# Mutating a minibinder against a bacterial response regulatory domain

The target is a bacterial response regulatory domain-containing protein.

Target sequence: MKSDRAVSIALYSDDSTVRASVRSALGKAISDDISIKEIVDFATASALRLYVDSKKRVDLFILDGEAVPEGGMGVARQLKDEVFNCPPVLLITGRADDNWLATWSRAEGMITHPIDPFNLAKKCAAILNAAQVNSVNPANTTVN

Starting binder: SKLSKERRKKYKNQDQALRLLRKIAEKYGLTNEQSEKLSKEIQKDFNEPVGKKTQKKIEKDVIEELKRTGSGEKIPEIFKKYFN

Co-folded model of the target and the binder:
């Protein structure tokens, strides 16, 4: 079996319906050449922070900007400010074309509620492909 | 390494302020350029989180100011009134 790129996703929303929608929308693969090894989801920002501190692999953060009591934008900004070589972040926002929120949070992209499976997969693939091009170890970036 | 506990309040406060600004921008029709400029201003002054009643007061004050003047120039001052 050729090495397919298998990604680990960390997903944060306090809303279990949002987490279920993301899982359902992504399914088993993001694109022809990107499969999902795991999605680890978190109902609290504190649990996400503990996971990040444990240094477990994350290839993509998906953070709900509408989450409470801590929104995903502030969490994204902290991750980007404090995590060395922070993996890419995708925000889910409540309004289309709020690019200024992604800019402030330093997220690589955003999608809006309600989650569209095609748009989600397309955006995840674009972000992950851009991150692979920027890898400092190209010998390990060919996952097939 | 460990994510800063001290800075968690700052990020949370900035997030609250931005979400409030986005709510106002949507309701009052601020452009993305106006919203981005204001977001840079409001991120400077957050030390403590605010409760839901205070958030509603901020929203009310900002909407009244926008209705009165048609200008977003005082929005950062209004936010600062309620944040440390």

All structures and binding changes here are predicted by computation, not measured.

## Arg7 to Tyr, Asp15 to Thr, Arg19 to Met

In the starting binder, Arg7 forms a salt bridge with target Glu82. Asp15 hydrogen-bonds to the target backbone at Gly71, Met73 and Gly74, as Arg19 does at Glu66 and Ala67. With all three replaced, the modelled interaction gets much weaker, and no reliable bound arrangement emerges. Lost polar anchors are a likely cause, though their separate effects are unknown.

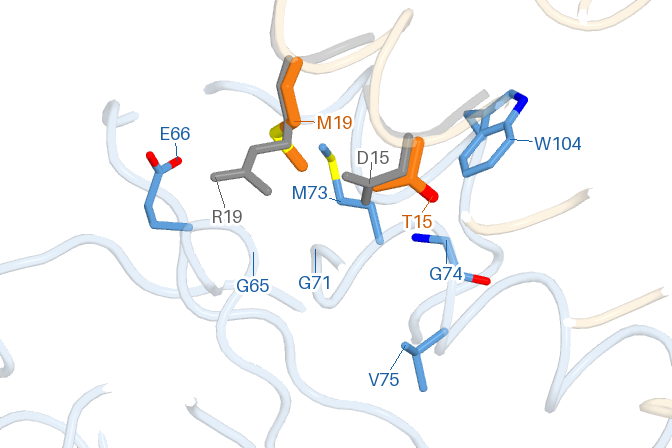
Arg19 to Met and Asp15 to Thr, overlaid on the parent pose, with old side chains gray, new ones orange, and target residues including Glu66, Met73 and Gly74 blue. The close-ups each come from a single predicted structure, whose polar contacts are dashed; the description keeps to bonds found in a majority of the models.

## Leu3 to Gly, Arg22 to Leu, Gln43 to Met

Binder Leu3 lies against target Arg49, Val52, Gln78, Leu79 and Glu82. Arg22 pairs with target Glu66 and Asp98, and Gln43 hydrogen-bonds to target Trp104. The mutations are predicted to be damaging. Gly3 loses its hold and Leu22 touches only target Leu101, while Met43 rests on Trp104. Lost packing and charge pairing probably both contribute.

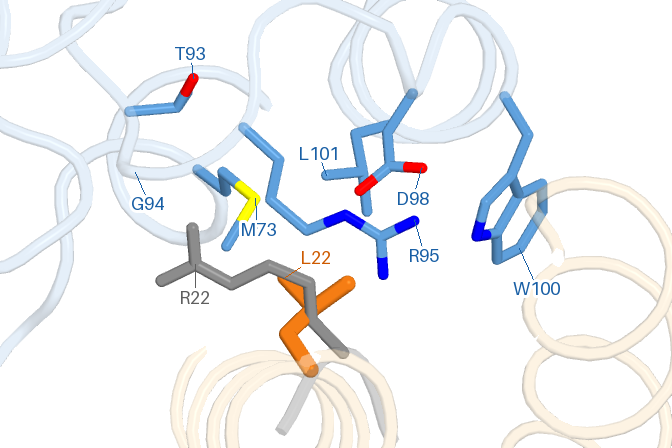
Arg22 to Leu near target Asp98, Trp100 and Leu101.

## Ser39 to Phe, Gln43 to Ser

On the binder's second helix, Ser39 touches target Trp100 and Gln43 bonds to target Trp104. This pair of mutations is predicted to be tolerated, with no gain, and is not kept. Phe39 reaches both tryptophans while Ser43 disengages, so added aromatic packing may offset the missing hydrogen bond.

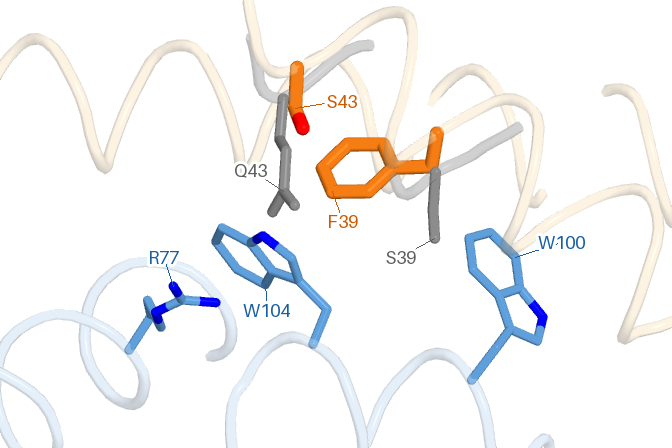
Ser39 to Phe and Gln43 to Ser with target Arg77, Trp100 and Trp104.

## Leu18 to Val

Leu18, on the binder's first helix, touches only target Trp104. With the shorter valine, the modelled interaction gets stronger, and this mutant becomes the parent sequence. Val18 meets target Met73, Trp100, Leu101 and Trp104, and binder Ser39 takes over from Gln43 in hydrogen-bonding to Trp104. In this background, valine may let the helices settle more snugly on the hydrophobic patch.

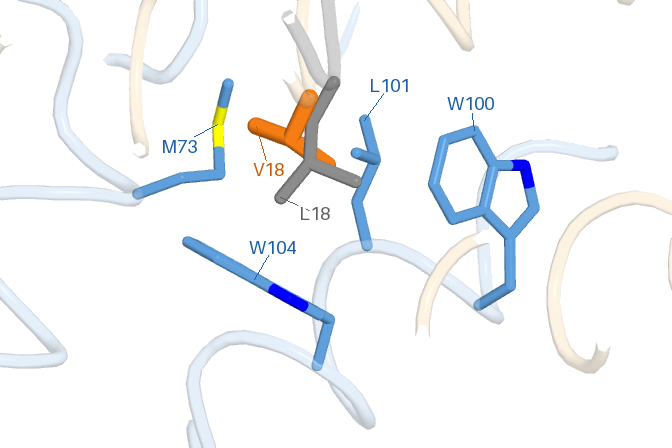
Leu18 to Val among target Met73, Trp100, Leu101 and Trp104.

## Asn32 to Pro, Phe46 to Val

Binder Asn32 hydrogen-bonds to the backbone of target Trp100, whereas Phe46, in a binder loop, has no lasting contact. The combination is predicted to be advantageous and is carried forward. Pro32 rests against target Asp97, Val46 stays off the interface, and binder Gln43 gains a backbone hydrogen bond with target Arg77. Proline may steady the beginning of the second helix, but either mutation could supply the gain.

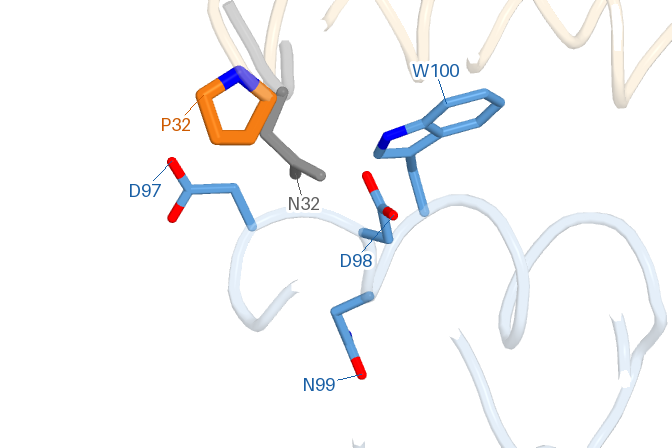
Asn32 to Pro beside target Asp97 through Trp100.

## Tyr11 to His

Tyr11, on the binder's first helix, lies along target Arg77, Gln78 and Asp81 and hydrogen-bonds to the last. Histidine makes the modelled interaction much weaker. His11 keeps the hydrogen bond but loses the packing against Asp81, suggesting that the reach and surface of the larger ring matter here.

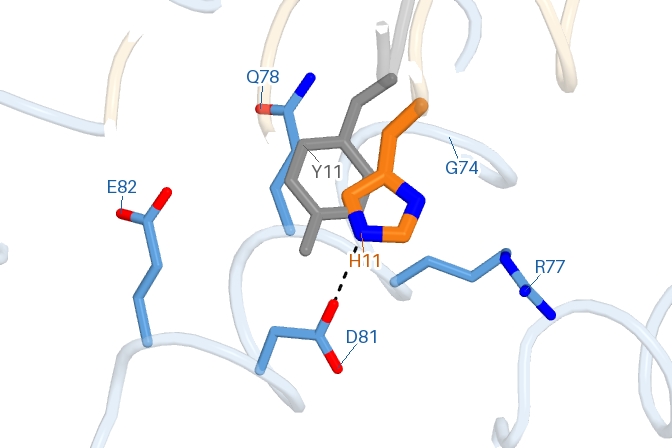
Tyr11 to His facing target Arg77, Gln78 and Asp81.

## Lys2 to Ala, Gln14 to Trp, Ser35 to Met

Binder Lys2 touches target Asp53, Gln14 bonds to target Arg77 and meets Trp104, and Ser35 touches target Trp100. Replacing them is predicted to be severely damaging. Ala2 only grazes Asp53, Trp14 contacts both partners without the hydrogen bond, and Met35 stays on Trp100. Added bulk may disturb the fit, since binder Val18 also loses target Met73.

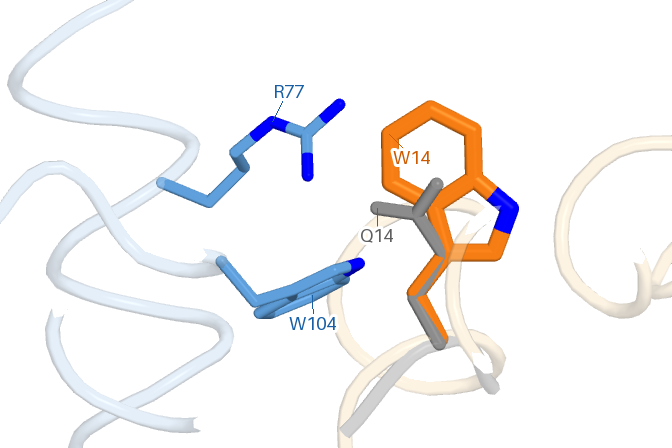
Gln14 to Trp with target Arg77 and Trp104.

## Gln14 to Trp, Ser39 to Leu, Ile42 to Val

All three original binder residues touch target Trp104, with Ser39 and Ile42 making backbone hydrogen bonds to it. The modelled interaction gets weaker in this mutant. Trp14 and Leu39 still contact the ring, but Val42 disengages, both backbone bonds disappear, and position 14 loses its bond to target Arg77. Hydrophobic bulk apparently does not make up for these losses.

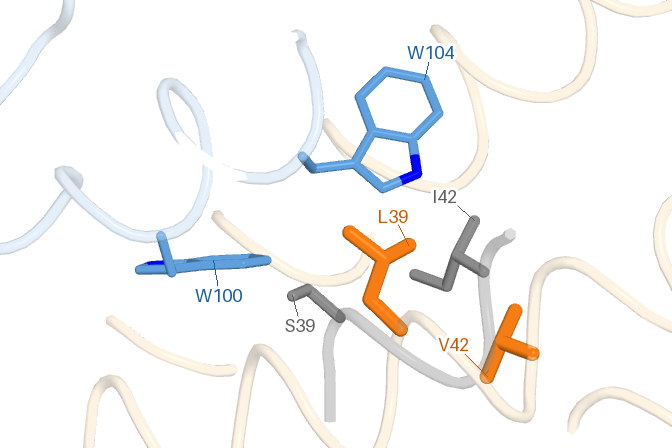
Ser39 to Leu and Ile42 to Val near target Trp100 and Trp104.

## Leu3 to Ile, Val18 to Lys

Leu3 holds the binder's opening loop against target Arg49, Val52, Gln78 and Leu79, while Val18 occupies the hydrophobic patch. The pair of mutations is predicted to be highly damaging. Ile3 comes away, and binder Ser4 loses its backbone bonds with target Gln78 and Glu82. Lys18 keeps every partner except target Met73. Both the loosened loop and a charge among nonpolar groups could be costly.

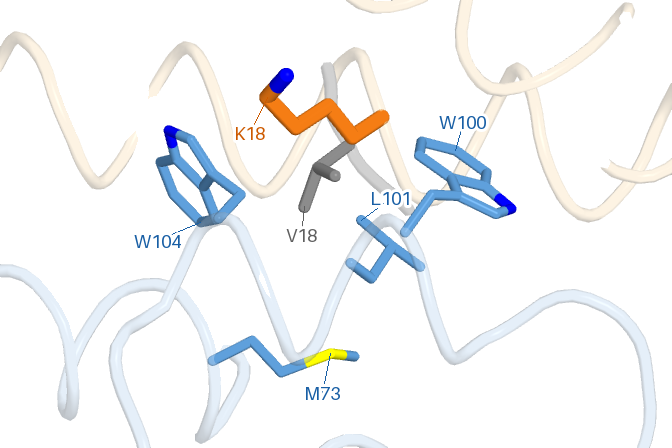
Val18 to Lys among target Met73, Trp100, Leu101 and Trp104.

## Pro32 to Leu, Ile42 to Phe

Binder Pro32 contacts target Asp97, and Ile42 lies against target Trp104. Enlarging both leaves the modelled interaction far weaker. Leu32 has no stable partner, and Phe42 retains only its backbone hydrogen bond to Trp104. Binder Glu36 also leaves target Trp100, which suggests a poorly seated second helix.

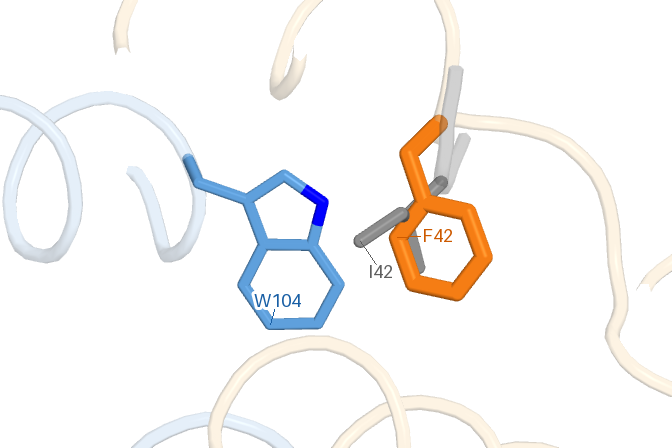
Ile42 to Phe beside target Trp104.

## Leu3 to Ile, Tyr11 to Ala, Glu26 to Asp

Leu3 anchors the binder's opening loop, Tyr11 bonds to target Asp81, and Glu26 touches target Arg95. Together the mutations are predicted to be very damaging. Ile3 again detaches, and Ala11 reaches only target Gln78. Asp26 gains a salt bridge to Arg95, seemingly too little to repay the loss of two anchors.

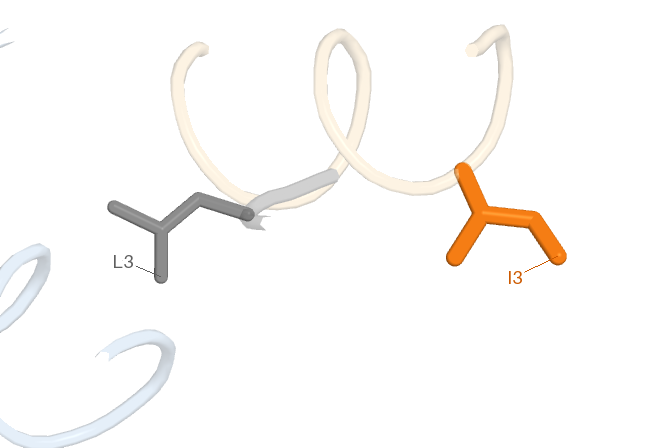
Leu3 to Ile, with the parent binder overlaid on the new pose and no target residue near enough to show.

## Arg8 to Tyr, Asp15 to Ile, Arg19 to Met

Binder Arg8 sits against the like-charged target Arg49, while Asp15 and Arg19 hydrogen-bond to the target backbone. The modelled interaction weakens sharply when all three change. Tyr8 meets target Gly74 and Gln78, Ile15 meets target Gly74 and Trp104, and Met19 moves to target Leu101. Neither isoleucine nor methionine reproduces the backbone bonds, which probably outweighs any relief of repulsion.

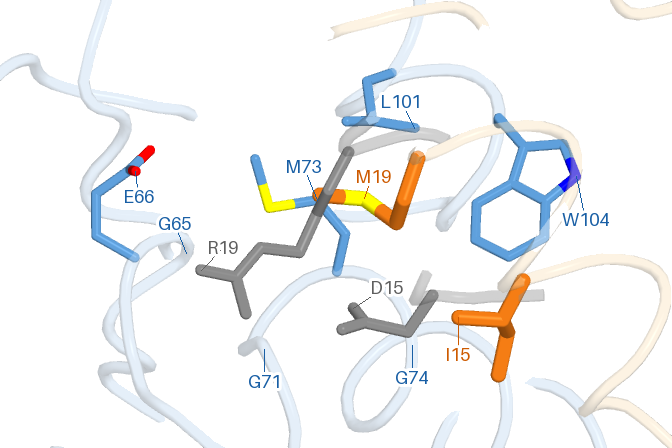
Asp15 to Ile and Arg19 to Met near target Glu66, Gly74, Leu101 and Trp104.

## Val18 to Leu, Gln43 to Glu, Glu48 to Lys

Binder Val18 sits in the hydrophobic patch, Gln43 makes a backbone bond with target Arg77, and Glu48 lies in a loop without lasting target contact. The modelled interaction gets stronger, and all three mutations enter the parent sequence. Leu18 now touches target Trp100, Leu101 and Trp104, Glu43 hydrogen-bonds to Trp104, and Lys48 remains unengaged. Binder Ser1 and Lys2 gain bonds to target Asp53.

A carboxylate is a good partner for the indole NH, so Glu43 may help, but its effect is not isolated. Since valine outperforms leucine earlier, the preference at position 18 may depend on its surroundings, or the other mutations may cover a cost.

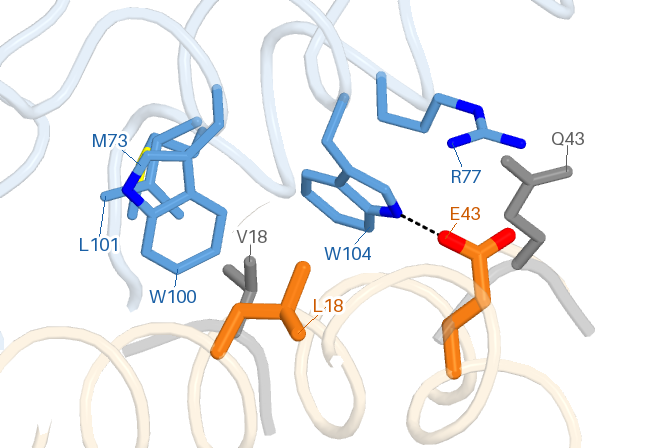
Val18 to Leu and Gln43 to Glu with target Arg77, Trp100, Leu101 and Trp104.

## Lys2 to His, Lys12 to Arg, Leu21 to Trp

Binder Lys2, Lys12 and Leu21 touch target Asp53, Glu70 and Trp100, respectively. Their replacement is predicted to be damaging. Each new residue keeps the same partner, so the local contacts offer little explanation. Elsewhere, binder Arg19 trades its backbone bond and packing with target Glu66 for a salt bridge, perhaps reflecting a shifted helix.

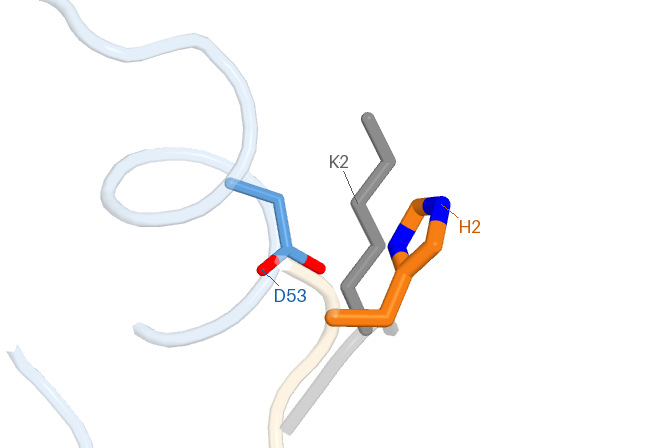
Lys2 to His beside target Asp53.

## Ser1 to Lys, Asp15 to Pro

Binder Ser1 hydrogen-bonds to target Asp53, and Asp15 to the backbone of target Met73 and Gly74. Here the modelled interaction gets weaker. Lys1 makes a backbone bond with target Lys55, and Pro15 contacts target Leu101 and Trp104. Aspartate suits the exposed NH groups at the start of a target helix, whereas proline cannot cap them and may also distort the binder's own helix.

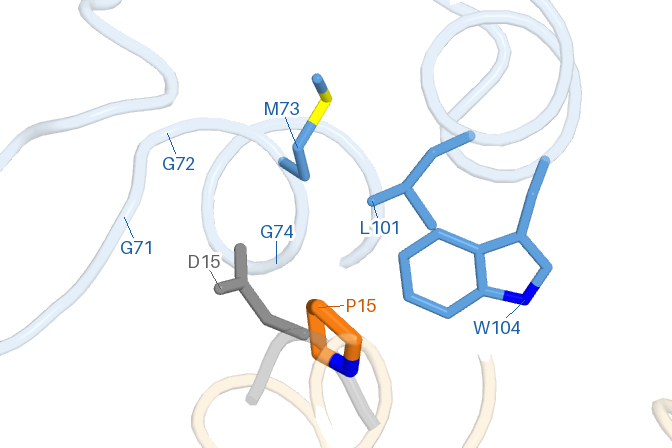
Asp15 to Pro near target Gly71 through Gly74, Leu101 and Trp104.

## Tyr11 to Asn, Arg19 to Tyr

Binder Tyr11 covers target Gly74, Arg77, Gln78 and Asp81, while Arg19 bonds to the target loop at Glu66 and Ala67. The two mutations are predicted to be severely damaging, and the binder cannot be placed with confidence. Removing both an aromatic surface and a multiple hydrogen-bond donor plausibly leaves the first helix with too little support.

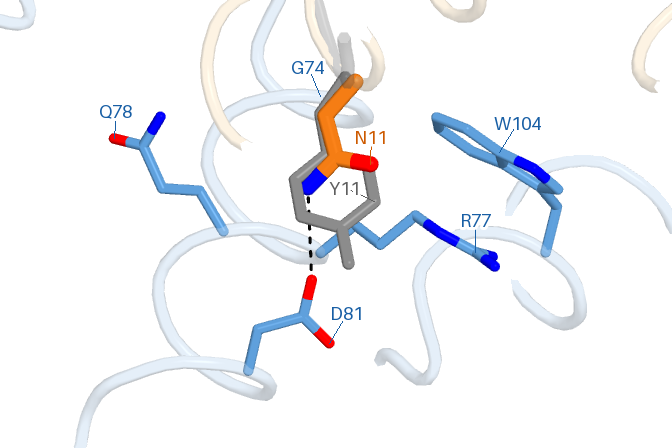
Tyr11 to Asn with target Gly74, Arg77, Gln78 and Asp81.

## Leu18 to Gln, Leu21 to Arg

Both binder leucines touch target Trp100, and Leu18 also meets target Leu101 and Trp104. Making them polar gives a much weaker modelled interaction. Gln18 keeps only Trp104, and Arg21 leaves Trp100 to pair with target Asp98. The new salt bridge appears to be a poor exchange for covering the hydrophobic patch.

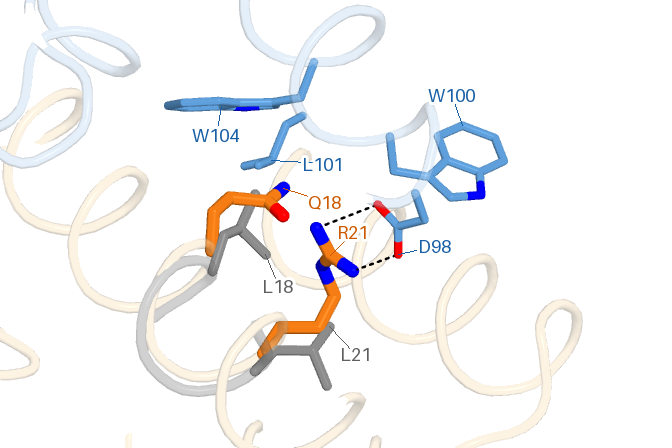
Leu18 to Gln and Leu21 to Arg near target Asp98, Trp100, Leu101 and Trp104.

## Asp15 to Tyr, Arg22 to Lys

Binder Asp15 caps the target helix at Met73 and Gly74. Arg22 pairs with target Asp98 and lies across Gly94, Arg95, Trp100 and Leu101. Changing both is predicted to be highly damaging. Tyr15 contacts target Met73, Leu101 and Trp104 without the capping bonds, and Lys22 switches its salt bridge to target Asp97. The lost cap is a likely cause, although lysine may contribute.

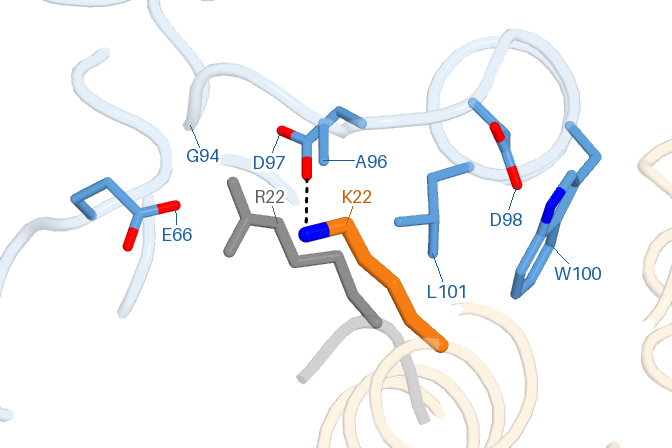
Arg22 to Lys near target Asp97, Asp98, Trp100 and Leu101.

## Arg7 to Tyr, Tyr11 to Arg, Arg22 to Lys

Binder Arg7 touches target Glu82, Tyr11 bonds to target Asp81, and Arg22 pairs with target Asp98. The modelled interaction becomes far weaker with these mutations. Tyr7 spreads over target Gln78, Asp81 and Glu82, and Lys22 bridges target Glu66 and Asp98. Arg11 pairs with Asp81 but approaches the positive target Arg77. That repulsion and the missing ring at position 11 may outweigh the added salt bridges.

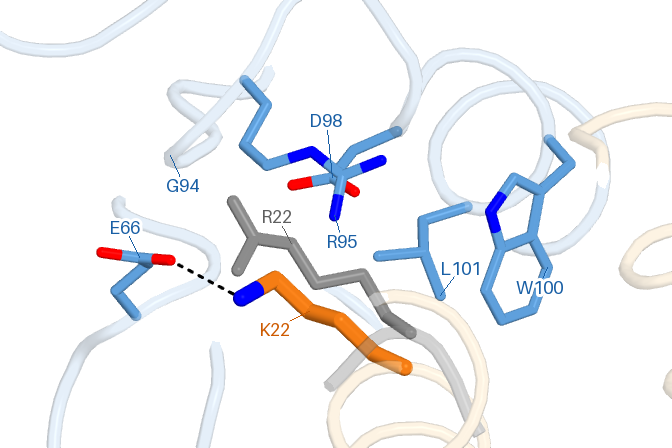
Arg22 to Lys with target Glu66, Asp98, Trp100 and Leu101.

## The resulting binder and what the target favors

The best design carries Asn32 to Pro, Gln43 to Glu, Phe46 to Val and Glu48 to Lys, with leucine restored at position 18. Its modelled interaction is much stronger than the starting binder's, and its interface is predicted with confidence.

Final sequence: SKLSKERRKKYKNQDQALRLLRKIAEKYGLTPEQSEKLSKEIEKDVNKPVGKKTQKKIEKDVIEELKRTGSGEKIPEIFKKYFN

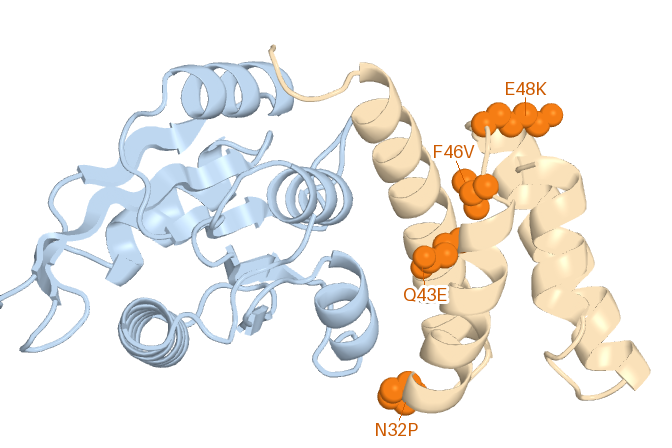
The final complex, with the target pale blue, the binder pale orange, and side chains that differ from the start as orange spheres.

The predictions favor a first helix that combines aromatic packing with bonds to the target backbone. The clearest preference is for binder Tyr11 against target Arg77, Gln78 and Asp81, where even histidine falls well short. Evidence from combined mutations supports Asp15 as a cap for target Met73 and Gly74, Arg19 as a donor to target Glu66 and Ala67, and Arg22 as a partner for target Asp98.

The target's patch of Trp100, Leu101 and Trp104 is predicted to prefer aliphatic cover, with leucine or valine at binder position 18 and leucine at 21. Around the edges, the favored binder keeps Leu3 in its opening loop, Pro32 beside target Asp97, and a hydrogen-bond acceptor at position 43 facing target Trp104.

The predictions argue against polar residues at binder positions 18 and 21, against glycine or isoleucine at 3, and, more tentatively, against extra bulk at 14 and 42. They also disfavor giving up backbone hydrogen bonds or close packing to gain a salt bridge.